# Fitting a minibinder to phosphohistidine phosphatase SixA

The surface this binder covers is made mostly of loops, with several arginines, many polar groups and nonpolar patches of proline and methionine. It belongs to the phosphohistidine phosphatase SixA from Marinimicrobium. All structures and outcomes here are computed predictions, and experiments might show something different.

Target sequence: MKTLFIMRHGQAQTKASSDAERPLTARGEADVERVANALSDELSDLDQLWVSPYRRARQTAAIVNQVLGRGAEPVETELLTPEADLEALCAQLQACEEDNLMLVSHMPLVGDLIHYLTGAEPGRYTMGTASVACLTLDVVAGGVGELRWLRHRED

Starting binder, 67 residues: SDREEALKIGREGVKEQKKKAKIFGDAEVFDEKEAYKKVEEYIDENSNLPFEELIFKLLRYLQRIGF

Co-folded model of the target and the binder:
Amino acid sequence: MKTLFIMRHGQAQTKASSDAERPLTARGEADVERVANALSDELSDLDQLWVSPYRRARQTAAIVNQVLGRGAEPVETELLTPEADLEALCAQLQACEEDNLMLVSHMPLVGDLIHYLTGAEPGRYTMGTASVACLTLDVVAGGVGELRWLRHRED
Amino acid sequence: SDREEALKIGREGVKEQKKKAKIFGDAEVFDEKEAYKKVEEYIDENSNLPFEELIFKLLRYLQRIGF
């Protein structure tokens, strides 16, 4: 059984040299820190943290790592960019031998992944900035995952 | 034209994204003018796609702009 934590990056600035270089706002950083602290027990046994190479995602993952006291670097992957291929991501998740993973990514991908794995109708679950979903699944396949909880930055 | 219809859909999408920013408490970072500009650029950059595919991609793109 795998436990999958899916996180959308914190609030990001709108102006930057490119979309990929948009950094977190100060509020975005604070929100991520607060959410990670609130979830420190739930996240205490992470095997790996996978992250989009986009700056706002990398900053989010770094804050989560710092709060959790993790020494291991996040695994950067193009499979977590906003328009990444869902099938390819699921194949890599299935190939991963680790049981406890966190993904730091973007809309629309985080929404697509949650709805695919749970079988829920698109839009059933809302991912705000700094939201974290926890899923449990025996296999990485459509409709067989269970959403255990969804936490928003204000919860 | 297909472009004009796509722009209409995209502008309505910007208005919806602005509503989401308010709901999530992110209104202070949402730049509506920049969002309209990004939508127009996206449509023009993807104008070679079949119209239905362009609209599908545009609606997905809208989910990540502004915050």

Each variant is made from the parent sequence, the best design so far, and compared with it. Residues belong to the binder unless marked as the target's.

## The helix ends and adjoining loops

Phe24, ending helix 1, rests on target Thr126 and Gly128. Gln63 in helix 3 meets target Met107 and Pro108, and the terminal Phe67 lies against target Arg8 and Thr129. Does binding improve or worsen with valine in place of Phe24, isoleucine in place of Gln63 and tyrosine in place of Phe67?

Result: Predicted binding worsens. The variant cannot be placed reliably on the target, and no single substitution can be blamed.

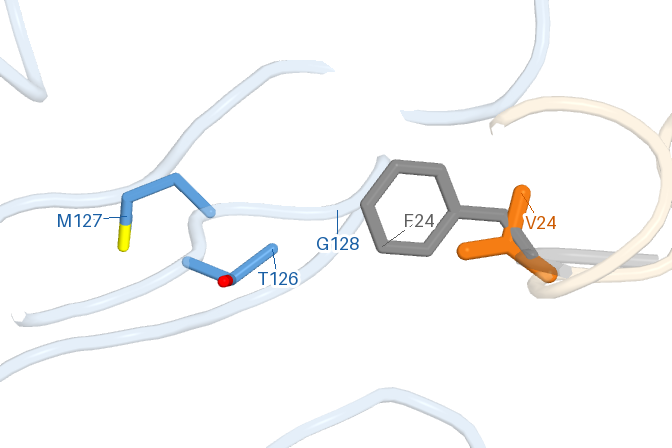
Valine (orange) in place of Phe24 (gray), overlaid on the parent's pose near target Thr126, Met127 and Gly128 (blue). These views use one predicted model apiece and draw its polar contacts as dashes; the text counts only contacts that most of the models share.

Asp26, in the loop after helix 1, hydrogen-bonds to target Gln11 and forms a salt bridge with target Arg153. Does binding rise with threonine in its place?

Result: No, it is predicted to fall sharply, with no dependable pose. Threonine is uncharged and branches near the backbone, so it probably cannot span these partners.

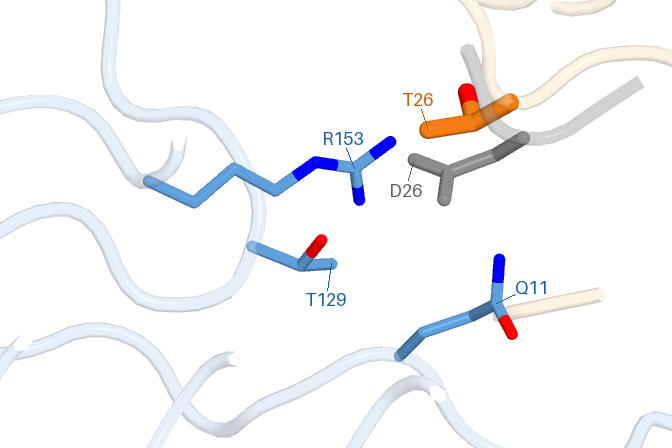
Threonine in place of Asp26, overlaid on the parent's pose near target Gln11, Thr129 and Arg153.

## Across the helices

Glu34 in helix 2 has no lasting contact with the target. Can a variant with phenylalanine in its place out-bind the parent sequence?

Result: Yes, it is predicted to, and Phe34 is carried forward. The ring settles on target Thr14, probably burying more surface, while Arg64 gains a backbone hydrogen bond with target Arg22.

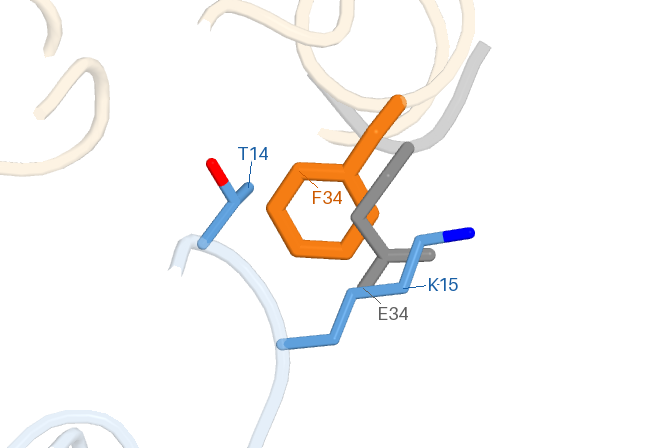
Phenylalanine in place of Glu34, beside target Thr14 and Lys15.

In helix 3, Arg60 lies on target Pro108 and pairs with target Asp112, while Tyr61 and Ile65 graze target Glu83 and Arg22, respectively. Is binding impaired by glutamate in place of Arg60, lysine in place of Tyr61 and glutamine in place of Ile65?

Result: Yes, modelled binding is severely impaired, and the pose is uncertain. Repulsion between Glu60 and target Asp112 is plausible, though not tested separately.

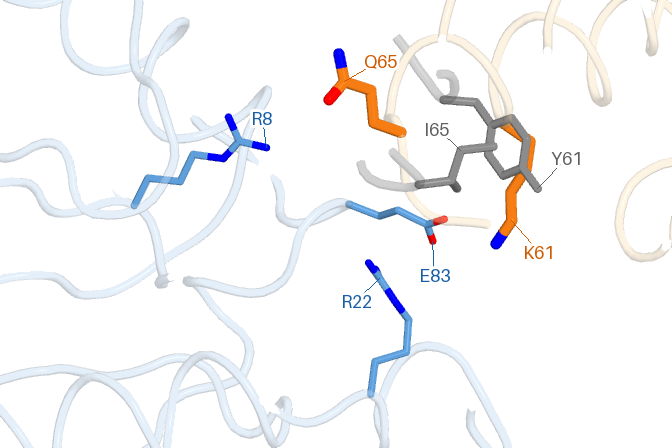
Glutamine in place of Ile65 and lysine in place of Tyr61, with target Arg8, Arg22 and Glu83.

Phe24 covers target Thr126 and Gly128, Asp26 bonds with target Gln11, Thr129 and Arg153, and Gly66, ending helix 3, brushes target Thr14 and Arg22. What comes of leucine in place of Phe24, glutamate in place of Asp26 and aspartate in place of Gly66?

Result: A large reduction in predicted binding. Without a trustworthy pose, contacts cannot explain it.

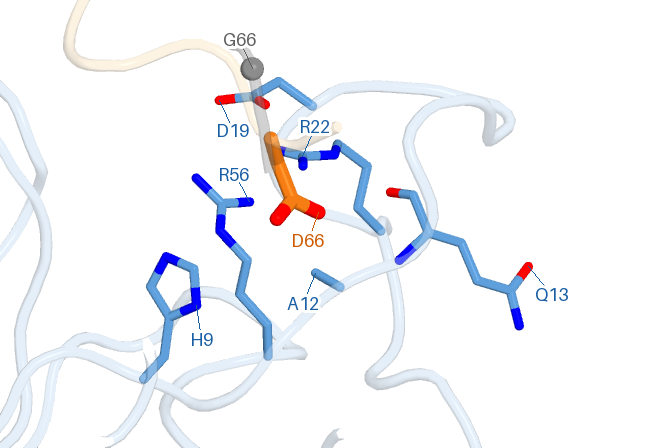
Aspartate in place of Gly66, overlaid on the parent's pose near target His9, Asp19, Arg22 and Arg56.

Arg64 in helix 3 forms salt bridges with target Asp19 and Glu83, while Phe24 and Phe34 cover target Thr126 and Thr14, respectively. Does binding improve or worsen with histidine in place of Phe24, glutamate in place of Phe34 and lysine in place of Arg64?

Result: Computed binding worsens, and no clear pose emerges. Undoing the earlier gain at position 34 may contribute.

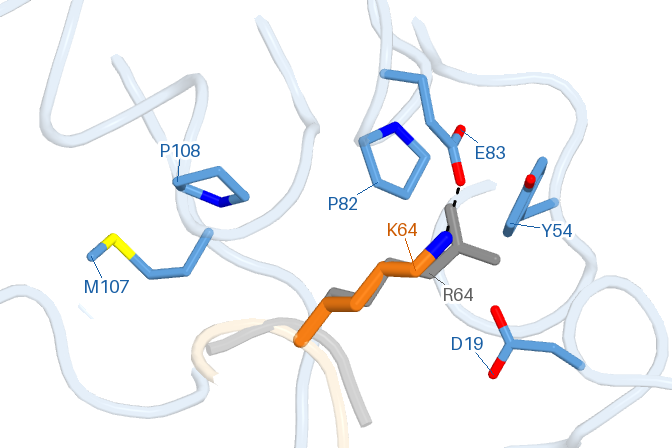
Lysine in place of Arg64, near target Asp19, Pro82 and Glu83.

## The loop leading into helix 2

Asp31 forms a salt bridge with target Lys15. Does binding rise with glutamine in its place?

Result: No, predicted binding falls. Gln31 touches target Thr14 and Lys15 and hydrogen-bonds to the lysine, which apparently does not make up for the lost charge pair.

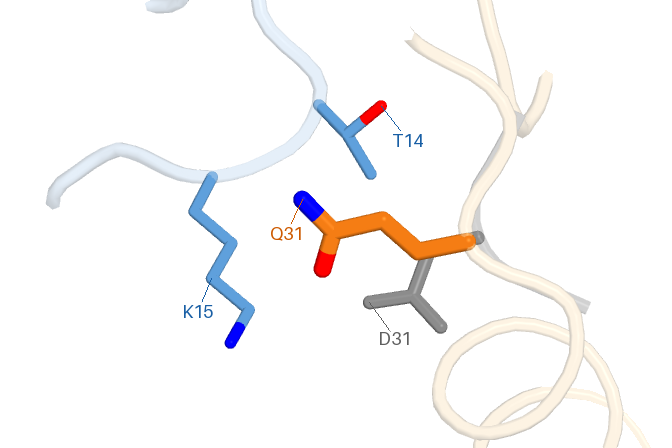
Glutamine in place of Asp31, beside target Thr14 and Lys15.

The parent sequence still pairs Asp31 with target Lys15, and Tyr61 skims target Glu83. Can a variant with asparagine in place of Asp31 and phenylalanine in place of Tyr61 out-bind it?

Result: No, it is predicted to fall short. Asn31 rests on target Thr14, and Phe61 remains peripheral. The missing salt bridge is again a likely cause.

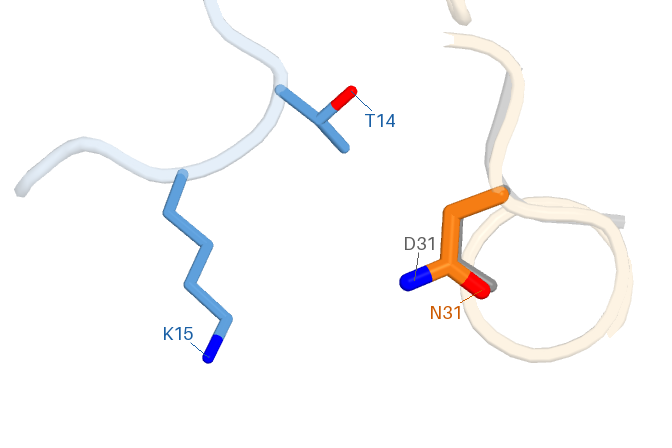
Asparagine in place of Asp31, beside target Thr14 and Lys15.

## The packing sites and their polar neighbours

Phe24 sits on target Thr126 and Gly128, Gln63 on target Met107 and Pro108, and Phe67 on target Arg8 and Thr129. Is binding impaired by threonine in place of Phe24, glutamate in place of Gln63 and alanine in place of Phe67?

Result: Yes, predicted binding suffers greatly, and the binder finds no reliable placement. Removing the rings and putting a charge beside a nonpolar patch could each contribute.

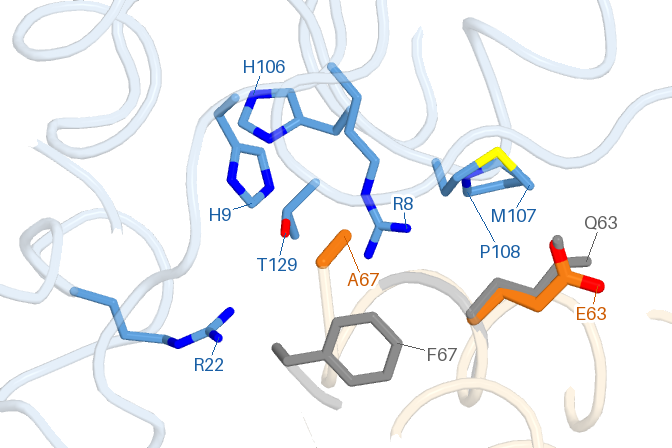
Alanine in place of Phe67 and glutamate in place of Gln63, overlaid on the parent's pose near target Arg8, Met107, Pro108 and Thr129.

Val29, in the loop, touches target Gln11 and makes a backbone hydrogen bond with target Thr14. What is the outcome of tyrosine in its place?

Result: A reduction in modelled binding. Tyr29 still meets target Gln11 but loses the backbone bond, and Glu28 loses its links to target Gln11 and Arg27. The bulky ring probably displaces the loop.

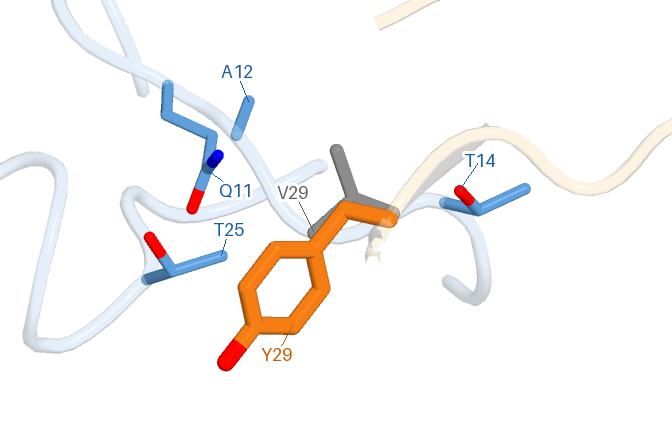
Tyrosine in place of Val29, near target Gln11, Ala12, Thr14 and Thr25.

Arg64 pairs with target Asp19 and Glu83, touches target Pro82 and has a backbone bond with target Arg22. Does serine in its place improve or worsen binding?

Result: It improves predicted binding, and Ser64 joins the parent sequence. Serine stays against target Pro82 and makes a backbone hydrogen bond with target Arg56. Removing a long, positive side chain near that arginine may outweigh the lost salt bridges.

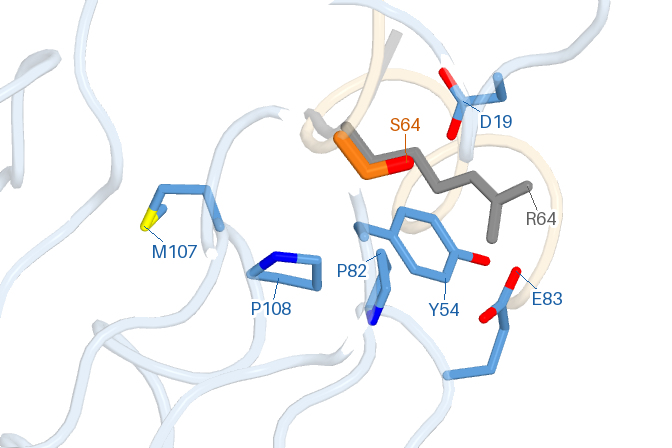
Serine in place of Arg64, near target Asp19, Pro82 and Glu83.

Phe24 now spans target Thr126, Met127 and Gly128, and Asp26 bonds with target Gln11, Thr129 and Arg153. Does binding rise with tryptophan in place of Phe24 and asparagine in place of Asp26?

Result: No, predicted binding stays about level, so the parent sequence stands. Trp24 trades target Met127 for target His152, and Asn26 hydrogen-bonds to the aspartate's partners. Elsewhere, Asp31 loses its salt bridge and Gln63 leaves target Met107. Similar shapes probably preserve the fit, though a gain could be masking a loss.

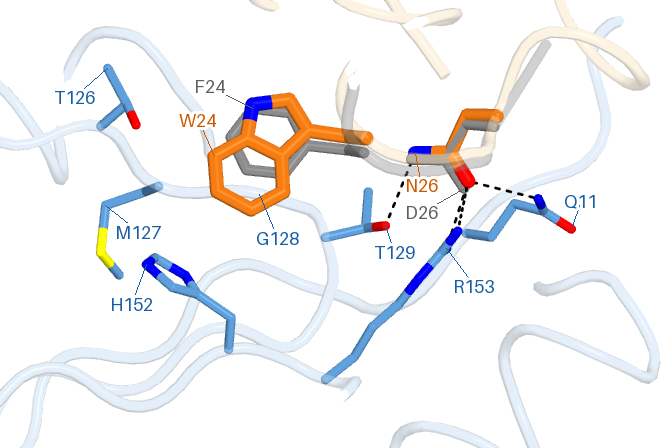
Tryptophan in place of Phe24 and asparagine in place of Asp26, with target Gln11, Thr126, Thr129, His152 and Arg153.

Besides covering target Thr126 to Gly128, Phe24 has a backbone hydrogen bond with target Arg153. Can a variant with glycine in its place out-bind the parent sequence?

Result: No, it is predicted to fall far short. The backbone bond survives, but the ring's packing vanishes, and Asp26 and Phe67 lose touch with target Thr129. Despite fresh contacts near the binder's tail, the ring seems necessary to seat the interface.

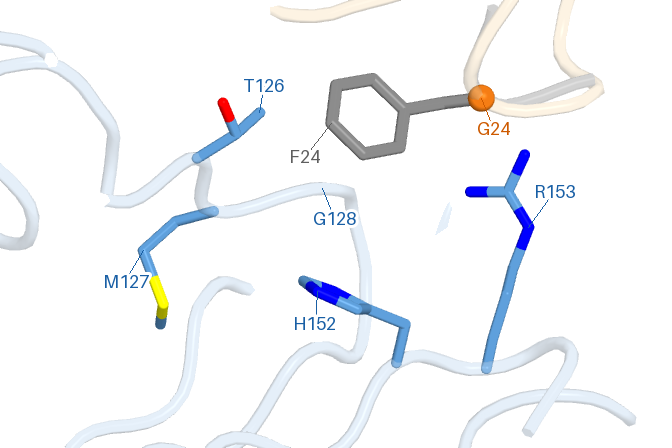
Glycine in place of Phe24, near target Thr126, Met127, Gly128 and Arg153.

Phe67 lies against target Arg8 and Thr129. Does arginine in its place impair binding?

Result: Yes, computed binding is badly impaired, with no convincing pose. The substitution likely sacrifices ring packing while bringing a like charge close to target Arg8.

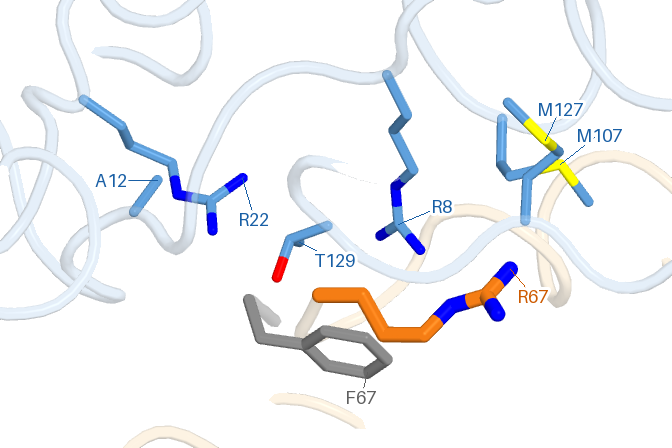
Arginine in place of Phe67, near target Arg8, Arg22 and Thr129.

## The loop and the tip of helix 3

Glu28 in the loop pairs with target Arg27, Gln63 rests on target Met107 and Pro108, and Gly66 grazes target Thr14 and Arg22. What comes of aspartate in place of Glu28, methionine in place of Gln63 and serine in place of Gly66?

Result: An improvement in predicted binding, and all three are kept. Asp28 retains the salt bridge and hydrogen-bonds to target Gln11, while Met63 covers the same nonpolar patch, perhaps suiting it better. Ser66 only brushes target Arg22, with which Ile65 gains a backbone hydrogen bond. No substitution can take sole credit.

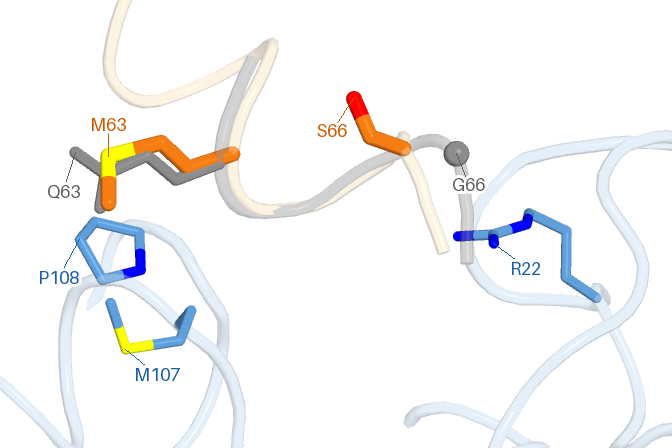
Methionine in place of Gln63 and serine in place of Gly66, with target Arg22, Met107 and Pro108.

Val29 touches target Gln11 and has a backbone bond with target Thr14, while Ser66 just reaches target Arg22. Does threonine in place of both Val29 and Ser66 improve or worsen binding?

Result: It improves modelled binding, and both are carried forward. Thr29, shaped like valine, keeps the same contacts, while Thr66 makes no lasting ones. Asp26 now leans on target Thr129, and Ser64 and Phe67 gain backbone bonds with target Arg22 and Arg8, respectively, suggesting an indirect benefit.

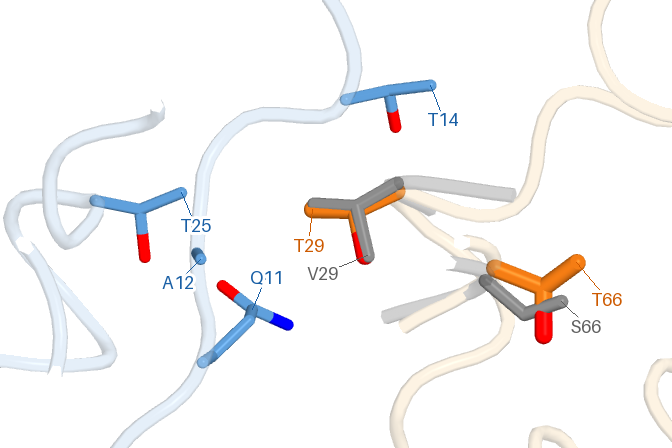
Threonine in place of Val29 and Ser66, with target Gln11, Ala12, Thr14 and Thr25.

## The end of helix 1

Phe24 now covers target Thr126, Met127, Gly128 and His152. Does binding rise with glutamine in its place?

Result: No, predicted binding drops steeply. Gln24 touches only target Thr126, and neighbouring Gly25 and Asp26 lose hydrogen bonds to the target. A flexible polar chain probably cannot brace the loop as a ring does.

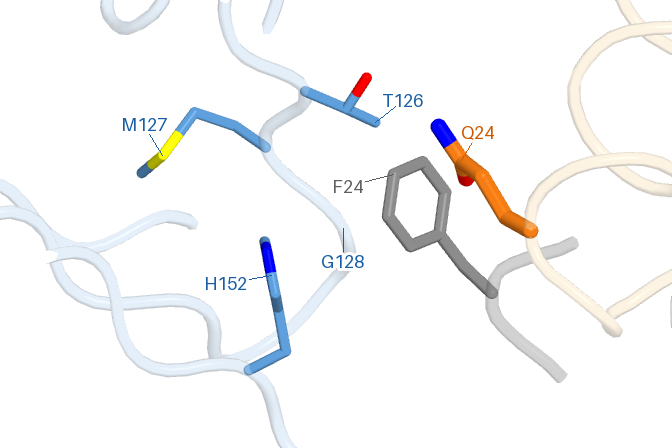
Glutamine in place of Phe24, near target Thr126, Met127, Gly128 and His152.

Phe24 holds that same patch, whereas Ala35 in helix 2 has no persistent target contact. Can a variant with glycine in place of Phe24 and aspartate in place of Ala35 out-bind the parent sequence?

Result: No, it is expected to bind far more weakly. Gly24 keeps only its backbone bond with target Arg153, Asp35 finds no steady partner, and Gly25 and Asp26 lose contacts. Judging from glycine alone, the missing ring could account for this.

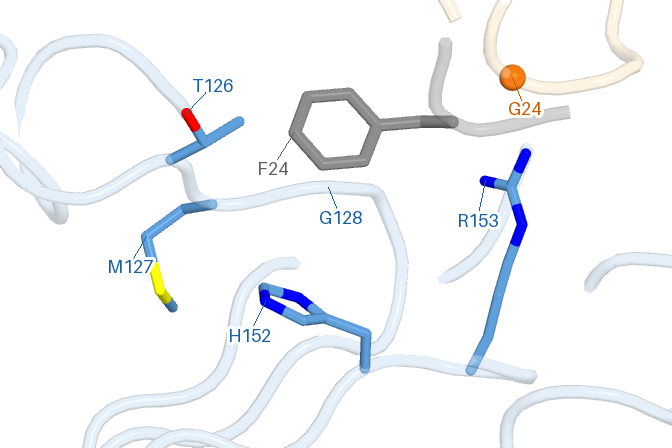
Glycine in place of Phe24, with target Thr126, Gly128, His152 and Arg153.

## The whole interface

The best design carries Asp28, Thr29, Phe34, Met63, Ser64 and Thr66. It is predicted to bind far better than the starting binder, with a confidently modelled interface.

Final sequence: SDREEALKIGREGVKEQKKKAKIFGDADTFDEKFAYKKVEEYIDENSNLPFEELIFKLLRYLMSITF

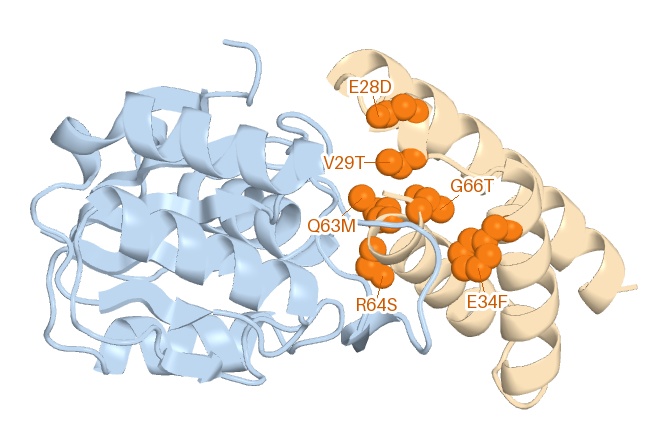
The final complex, with the target pale blue, the binder pale orange and side chains that differ from the start as orange spheres.

The predictions favor aromatic rings at position 24, over target Thr126 to Gly128 and His152, at 34, on target Thr14 and Lys15, and at 67, against target Arg8. Along the loop they favor aspartates at 26, 28 and 31, facing target Arg153, Arg27 and Lys15, respectively, and a compact branched residue at 29. Trp24 with Asn26 is tolerated as a pair.

In helix 3 they favor a small serine over arginine at 64. Arginine at 60, beside target Asp112, and methionine at 63, on target Pro108, also appear suitable, though neither is tested alone. They argue against glycine or glutamine at 24, threonine at 26, a bulky ring at 29, a neutral amide at 31 and arginine at 67.